Client: The target is an SCP2 domain-containing protein from Myxococcus.

Target sequence: MSNTLATITPEHWARILSTVFGQVSQEPLCRPILASIGRIRFQLLLKDRPELSYWEEYLGDKVVPHLGIAEEFHVQAETTFAVFTGTLLRTLSLMEAAADEAYEIRGDTEALMRCANLLPYVMVTFSRVVGTELPPEQERRS

Starting nanobody: DVQLQASGGGSVQAGGSLRLSCVASQNILQFSLLGWYRQVPGSQRERVALIGLGDIGYAGSVEGRFTISRDNAKNSIYLQMNNLKPEDSAVYYCRAKGNDNYWGQGTQVTVSS

Computed backbone of the complex, before any changes:
Amino acid sequence: MSNTLATITPEHWARILSTVFGQVSQEPLCRPILASIGRIRFQLLLKDRPELSYWEEYLGDKVVPHLGIAEEFHVQAETTFAVFTGTLLRTLSLMEAAADEAYEIRGDTEALMRCANLLPYVMVTFSRVVGTELPPEQERRS
Amino acid sequence: DVQLQASGGGSVQAGGSLRLSCVASQNILQFSLLGWYRQVPGSQRERVALIGLGDIGYAGSVEGRFTISRDNAKNSIYLQMNNLKPEDSAVYYCRAKGNDNYWGQGTQVTVSS
């Protein structure tokens, strides 16, 4: 079994994030959701892979990912890379991960819950993009 | 601070139904997770039903018989329990999770055979 997300470089990770959130921002069904979220900075800390930590800039009409750590945020979630990617790929239940306190949340939780309305679109898009952007199967076998 | 008030427990015969309610003192939209847990003496508290983050989940032993729901305007969550069995007897606790965990005081459910 190959787990190419486990060895992903920050540059490739940033490309995946840009592709995912670019597609989500262009999706007509996401427009009213993005408007409802408004202007929010949501930070995701990946404690085992801090170089992959990033933040999401919600602007009312789109969301833009930024690799790295923001100086200012409205809400922050902290977890491991495996939990984060597993929940986005739906190989781990996000609800059960939250119940087990696998995510540490800080800040404006009402804003977090508004952002969560976008999550089904992010999860579908992430799964599709990861399936396209991962290294070819031949490289995994070498 | 958040206070949760659970109610609706009681005694019923096997096959009966009960509806539990839990009212929060604050807006439940702030919580990423809401749910019901239960505990019998001498055992750890176990999950029964969870709702949040766009999902609903049930313990296998209650799936198909119990339904969790929420009413955001009333800051309330509910557990409809149908076809109750003696093994469902327990103290039921509601939970609300945001930055912190909040628990209700519990409501007793007793199912006689």

Consultant: All structures and binding outcomes here are computational estimates, and none has been measured.

Client: Numbering sequentially along each chain, what does the first trial, I56T/G57K in the binder's CDR2, do?

Consultant: Predicted binding is about the same, so the starting design remains the incumbent. Both positions only graze target M95 before and after, and the lysine also brushes target S93. These side chains seem too peripheral to matter much.

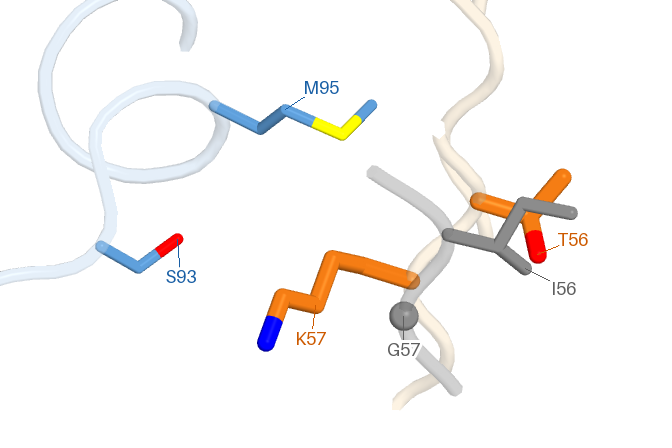
G57K and I56T beside target S93 and M95, with old side chains gray, new ones orange and target residues blue. The close-ups each come from a single predicted structure, whose polar contacts are dashed; the text counts only contacts that most of the models share.

Client: What about F31Y/I51L/R95S, one replacement in each CDR?

Consultant: It underperforms in silico. Binder R95 forms a salt bridge with target E101 and a hydrogen bond to the backbone of target A99, and the short serine keeps neither. That loss probably outweighs the tyrosine's new packing against target E110. Position 51 stays marginal.

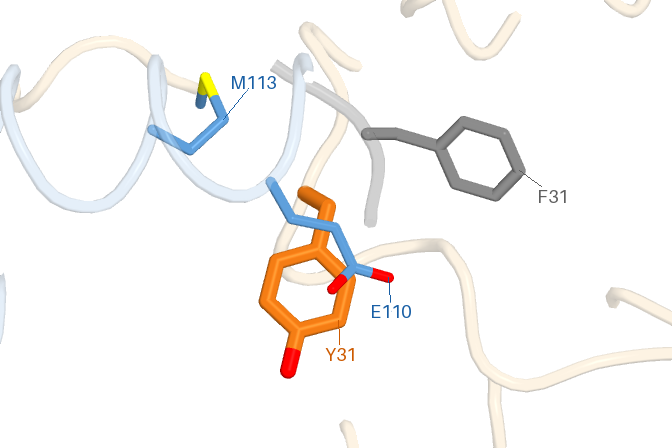
F31Y with target E110 and M113, the old binder overlaid on the new pose.

Client: How does L29V/S32R in CDR1 fare together with D55S in CDR2?

Consultant: Predicted binding is far weaker, and no reliable pose emerges. In the incumbent, L29 and S32 skim target M113, while D55 rests against target M95. A charged arginine may suit that greasy surface poorly, but its effect is not isolated.

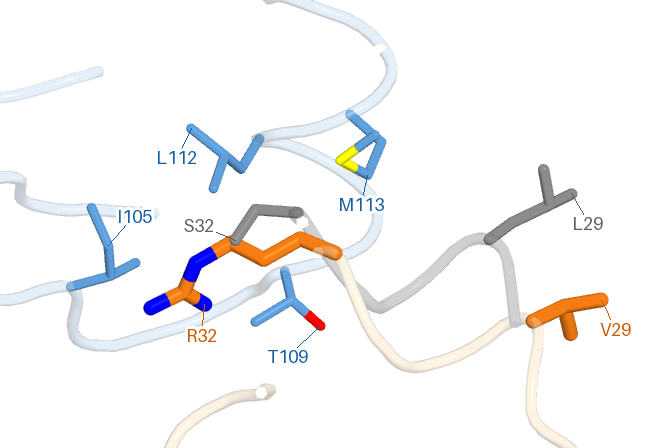
S32R and L29V with target I105, T109, L112 and M113.

Client: And N27Q/L53P/I56V, across CDR1 and CDR2?

Consultant: The set is computed to be unfavorable. Glutamine loses the hydrogen bond from N27 to target E110. Leucine at 53 reaches target L94 and M113, whereas proline retains only M113. Either loss could matter, while position 56 stays at the fringe.

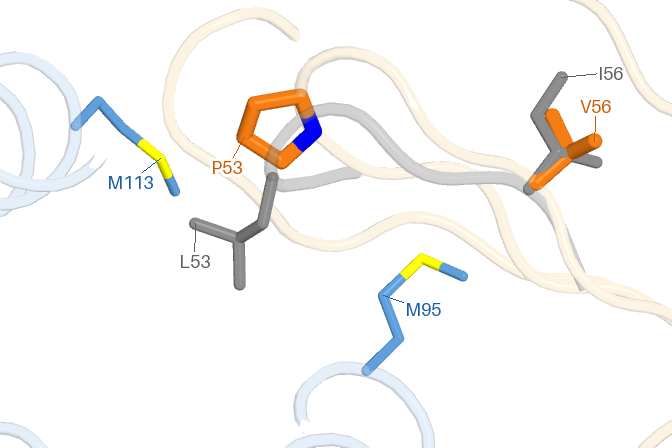
L53P and I56V with target M95 and M113, the old binder overlaid on the new pose.

Client: What does D55S do alone?

Consultant: It is predicted to diminish binding. Aspartate lies against target M95, and the smaller serine hardly reaches it. Even a charged side chain can apparently contribute through packing.

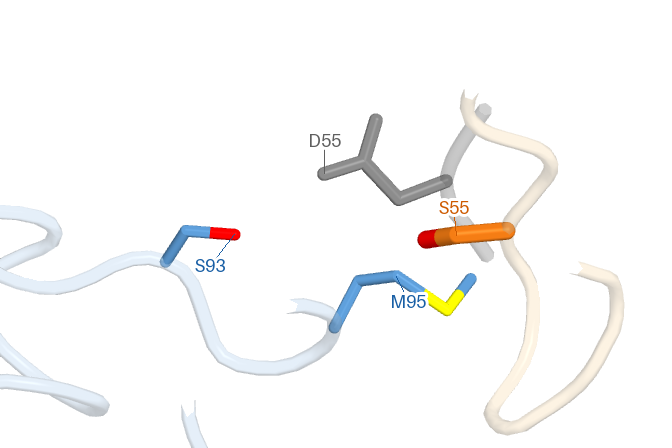
D55S beside target S93 and M95.

Client: What happens with Q30T/G52M/I56W, in CDR1 and CDR2?

Consultant: It underperforms badly in silico, leaving no trustworthy pose to inspect. The incumbent's Q30 makes a backbone hydrogen bond with target T109 and leans on target E110, while G52 and I56 sit lightly by target M95. Two bulky additions might crowd CDR2, but no single cause is established.

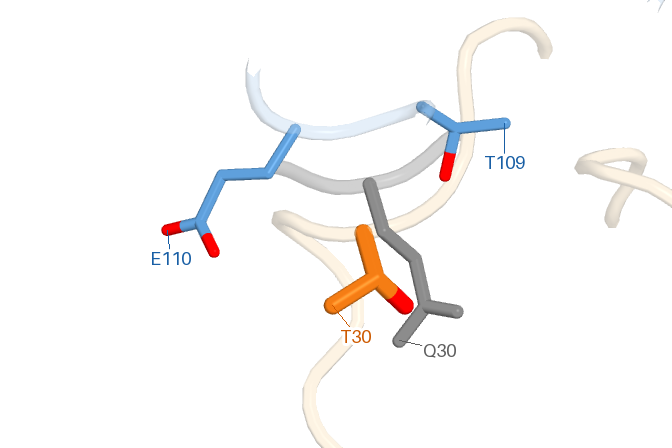
Q30T with target T109 and E110.

Client: Suppose D55S is paired with G98Y in CDR3?

Consultant: Predicted binding is weaker than the incumbent's. Where glycine only brushes target T109, tyrosine packs against target I105 and R106 and hydrogen-bonds to the G107 backbone. However, binder N99 shifts its bond from target G107 to I105, and binder L53 loses target M113. Since D55S is unfavorable alone, the tyrosine is not necessarily to blame.

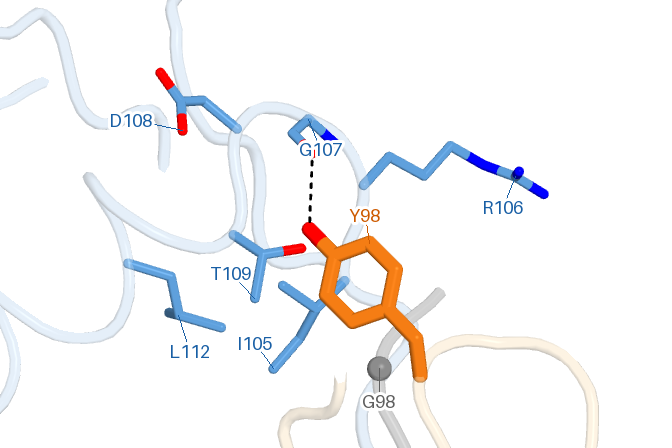
G98Y among target I105, R106, G107 and T109.

Client: How about L29R/S32F/L53W, in CDR1 and CDR2?

Consultant: This outperforms in silico and becomes the incumbent. Serine at 32 scarcely meets target M113, but phenylalanine packs against target A98, I105 and M113. Tryptophan at 53 keeps the leucine's contacts with target L94 and M113 and adds L112 and A116. R29 remains peripheral, so aromatic coverage of this hydrophobic patch is the likely explanation, though the three replacements are not separated.

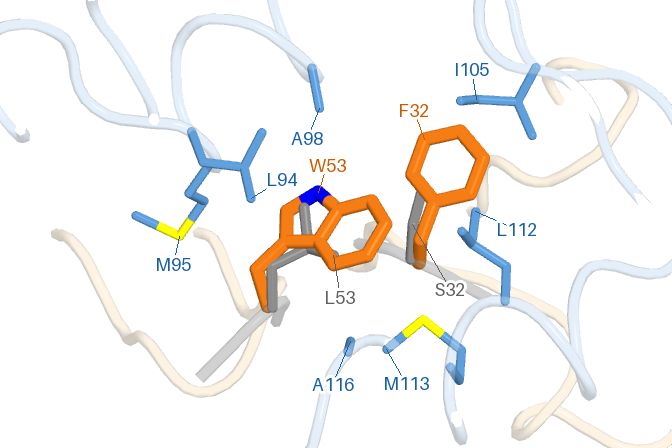
L53W and S32F with target L94, A98, I105, L112, M113 and A116.

Client: On that incumbent, what does N27F/L33M/R95Y do in CDR1 and CDR3?

Consultant: It is predicted to be very harmful. Methionine at 33 extends the packing from target A99 to M95 and A98. Yet phenylalanine gives up the hydrogen bond to target E110, and tyrosine loses both of the arginine's links, to target A99 and E101. The extra packing apparently cannot replace those polar anchors.

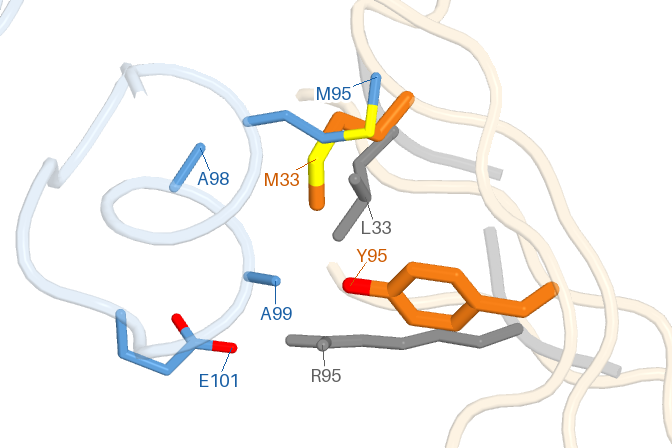
L33M and R95Y with target M95, A98, A99 and E101.

Client: And Q30F/R95H/K97S, in the same loops?

Consultant: Predicted binding is weaker. F30 preserves the backbone bond with target T109 and adds packing on target E110, but neither H95 nor S97 holds a steady contact. Histidine is shorter than arginine and mostly neutral, so the missing salt bridge to target E101 is again a plausible cause.

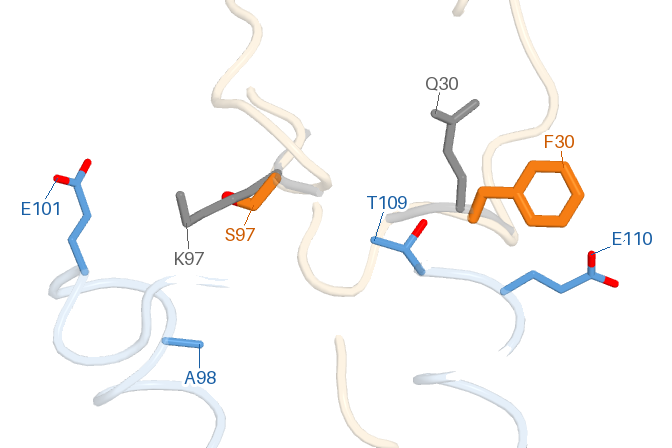
Q30F and K97S with target A98, E101, T109 and E110.

Client: What comes of F32G/L50G/I56V, in CDR1 and CDR2?

Consultant: It is computed to be strongly unfavorable. Glycine at 32 removes the ring lying on target A98, I105 and M113, and glycine at 50 all but releases target M95. The binder's framework R47 also switches its salt bridge from target D100 to E96. Lost hydrophobic burial probably explains much of the drop.

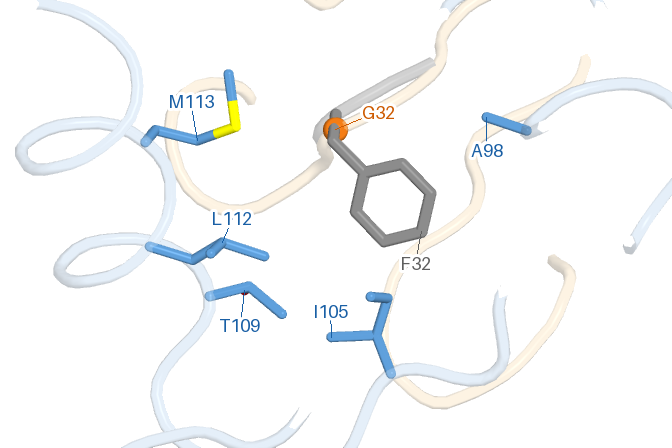
F32G with target A98, I105, T109, L112 and M113.

Client: What about G52S/G57R in CDR2?

Consultant: The pair is predicted to be harmless but no real gain, so the incumbent stays. Both positions go from grazing target M95 to packing against it, and the arginine forms a salt bridge with target E96. Binder D55 meanwhile loses its hold on that methionine, which may offset the additions.

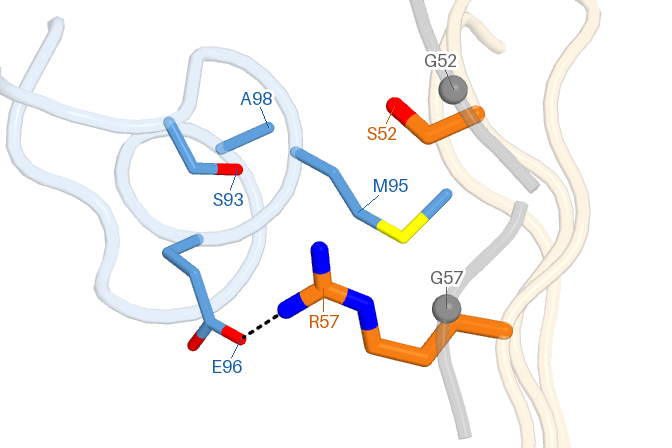
G57R and G52S with target S93, M95, E96 and A98.

Client: How does the single CDR2 replacement L50F fare?

Consultant: Predicted binding is much weaker. Phenylalanine still contacts target M95, as leucine does, and also reaches target E96, so the contacts do not explain the result. Perhaps the rigid ring fits this space poorly.

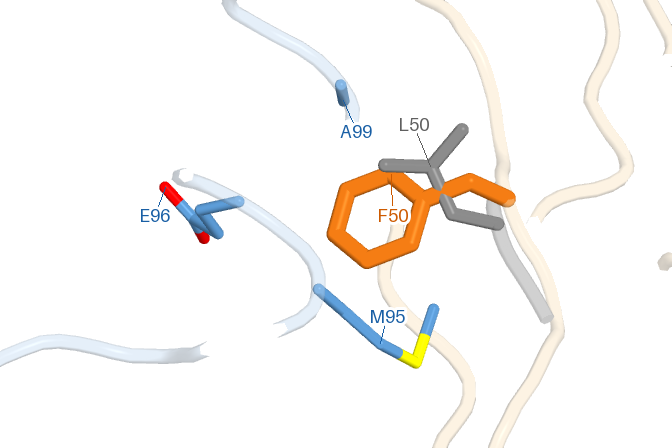
L50F beside target M95, E96 and A99.

Client: And G52L, in the same loop?

Consultant: It is predicted to boost binding and is carried into the incumbent. Glycine offers target M95 almost nothing, whereas leucine packs against L94, M95 and A98 on the target helix. Binder F32 trades target A98 for L112. Filling this nonpolar space seems to outweigh losing binder N27's bond to target E110 and binder D55's packing on target M95.

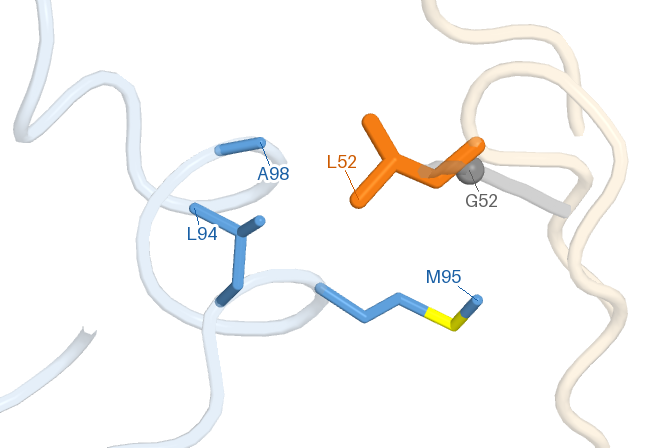
G52L beside target L94, M95 and A98.

Client: What does I56T/K97R, in CDR2 and CDR3, do from there?

Consultant: The pair is computed to be favorable and gives a new incumbent. Like lysine, arginine lies against target E101, but it also hydrogen-bonds to the backbones of target A98 and Y103, as its branched, donor-rich tip allows. Those bonds probably drive the gain, since T56 remains marginal, but K97R is not tested alone. Binder L52 loses its contact with target A98.

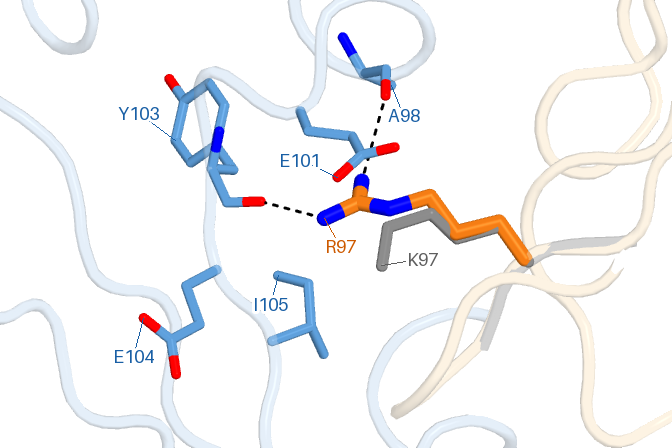
K97R with target A98, E101, Y103, E104 and I105.

Client: What about R29N/L50R, in CDR1 and CDR2?

Consultant: It is predicted to diminish binding sharply, with no dependable pose. In the incumbent, R29 only skims target E110 and M113, while L50 sits against target M95. Putting a charge into that hydrophobic contact is the likelier problem, although this remains an inference.

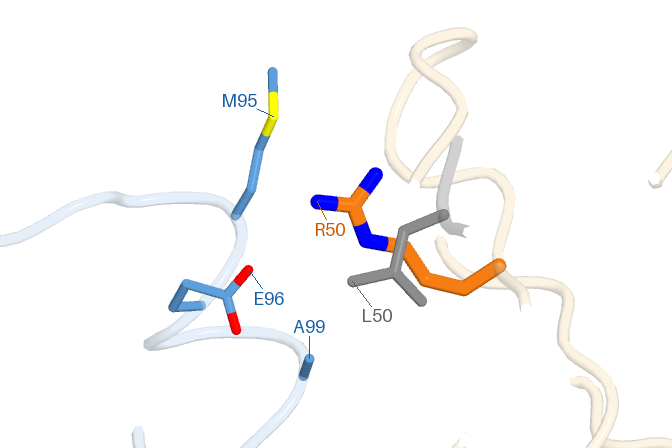
L50R beside target M95, E96 and A99.

Client: Which design is best overall?

Consultant: The incumbent carrying L29R/S32F/G52L/L53W/I56T/K97R. Its predicted binding is far stronger than the starting design's, and its interface is modelled with confidence.

Final sequence: DVQLQASGGGSVQAGGSLRLSCVASQNIRQFFLLGWYRQVPGSQRERVALILWGDTGYAGSVEGRFTISRDNAKNSIYLQMNNLKPEDSAVYYCRARGNDNYWGQGTQVTVSS

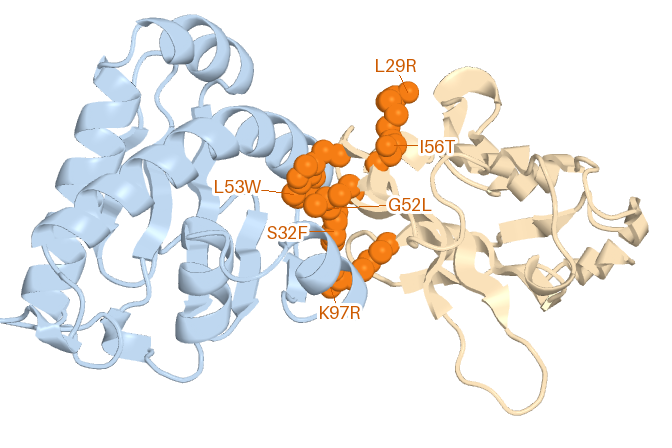
The whole final complex, with the target pale blue, the binder pale orange and side chains that differ from the start as orange spheres.

Client: What does this target want from a binder?

Consultant: The predictions favor a hydrophobic center with polar anchors beside it. Aromatics at binder positions 32 and 53 cover target I105, L112, M113 and A116. Leucines at 50 and 52 meet target M95, and another at 33 rests on target A99.

Among the polar contacts, they favor three binder arginines: R47 pairs with target D100, R95 pairs with target E101, and R97 bonds to the target backbone at A98 and Y103. Binder Q30, N99 and N101 add hydrogen bonds to target T109, G107 and E101, respectively.

The predictions argue against replacing binder R95 or L50, since every trial that does so underperforms, although only L50F is isolated. They also disfavor the combinations that put glycine or arginine at binder position 32, and D55S in the starting design. Binder positions 56 and 57 tolerate some polar replacements, but extra contacts alone do not guarantee stronger predicted binding.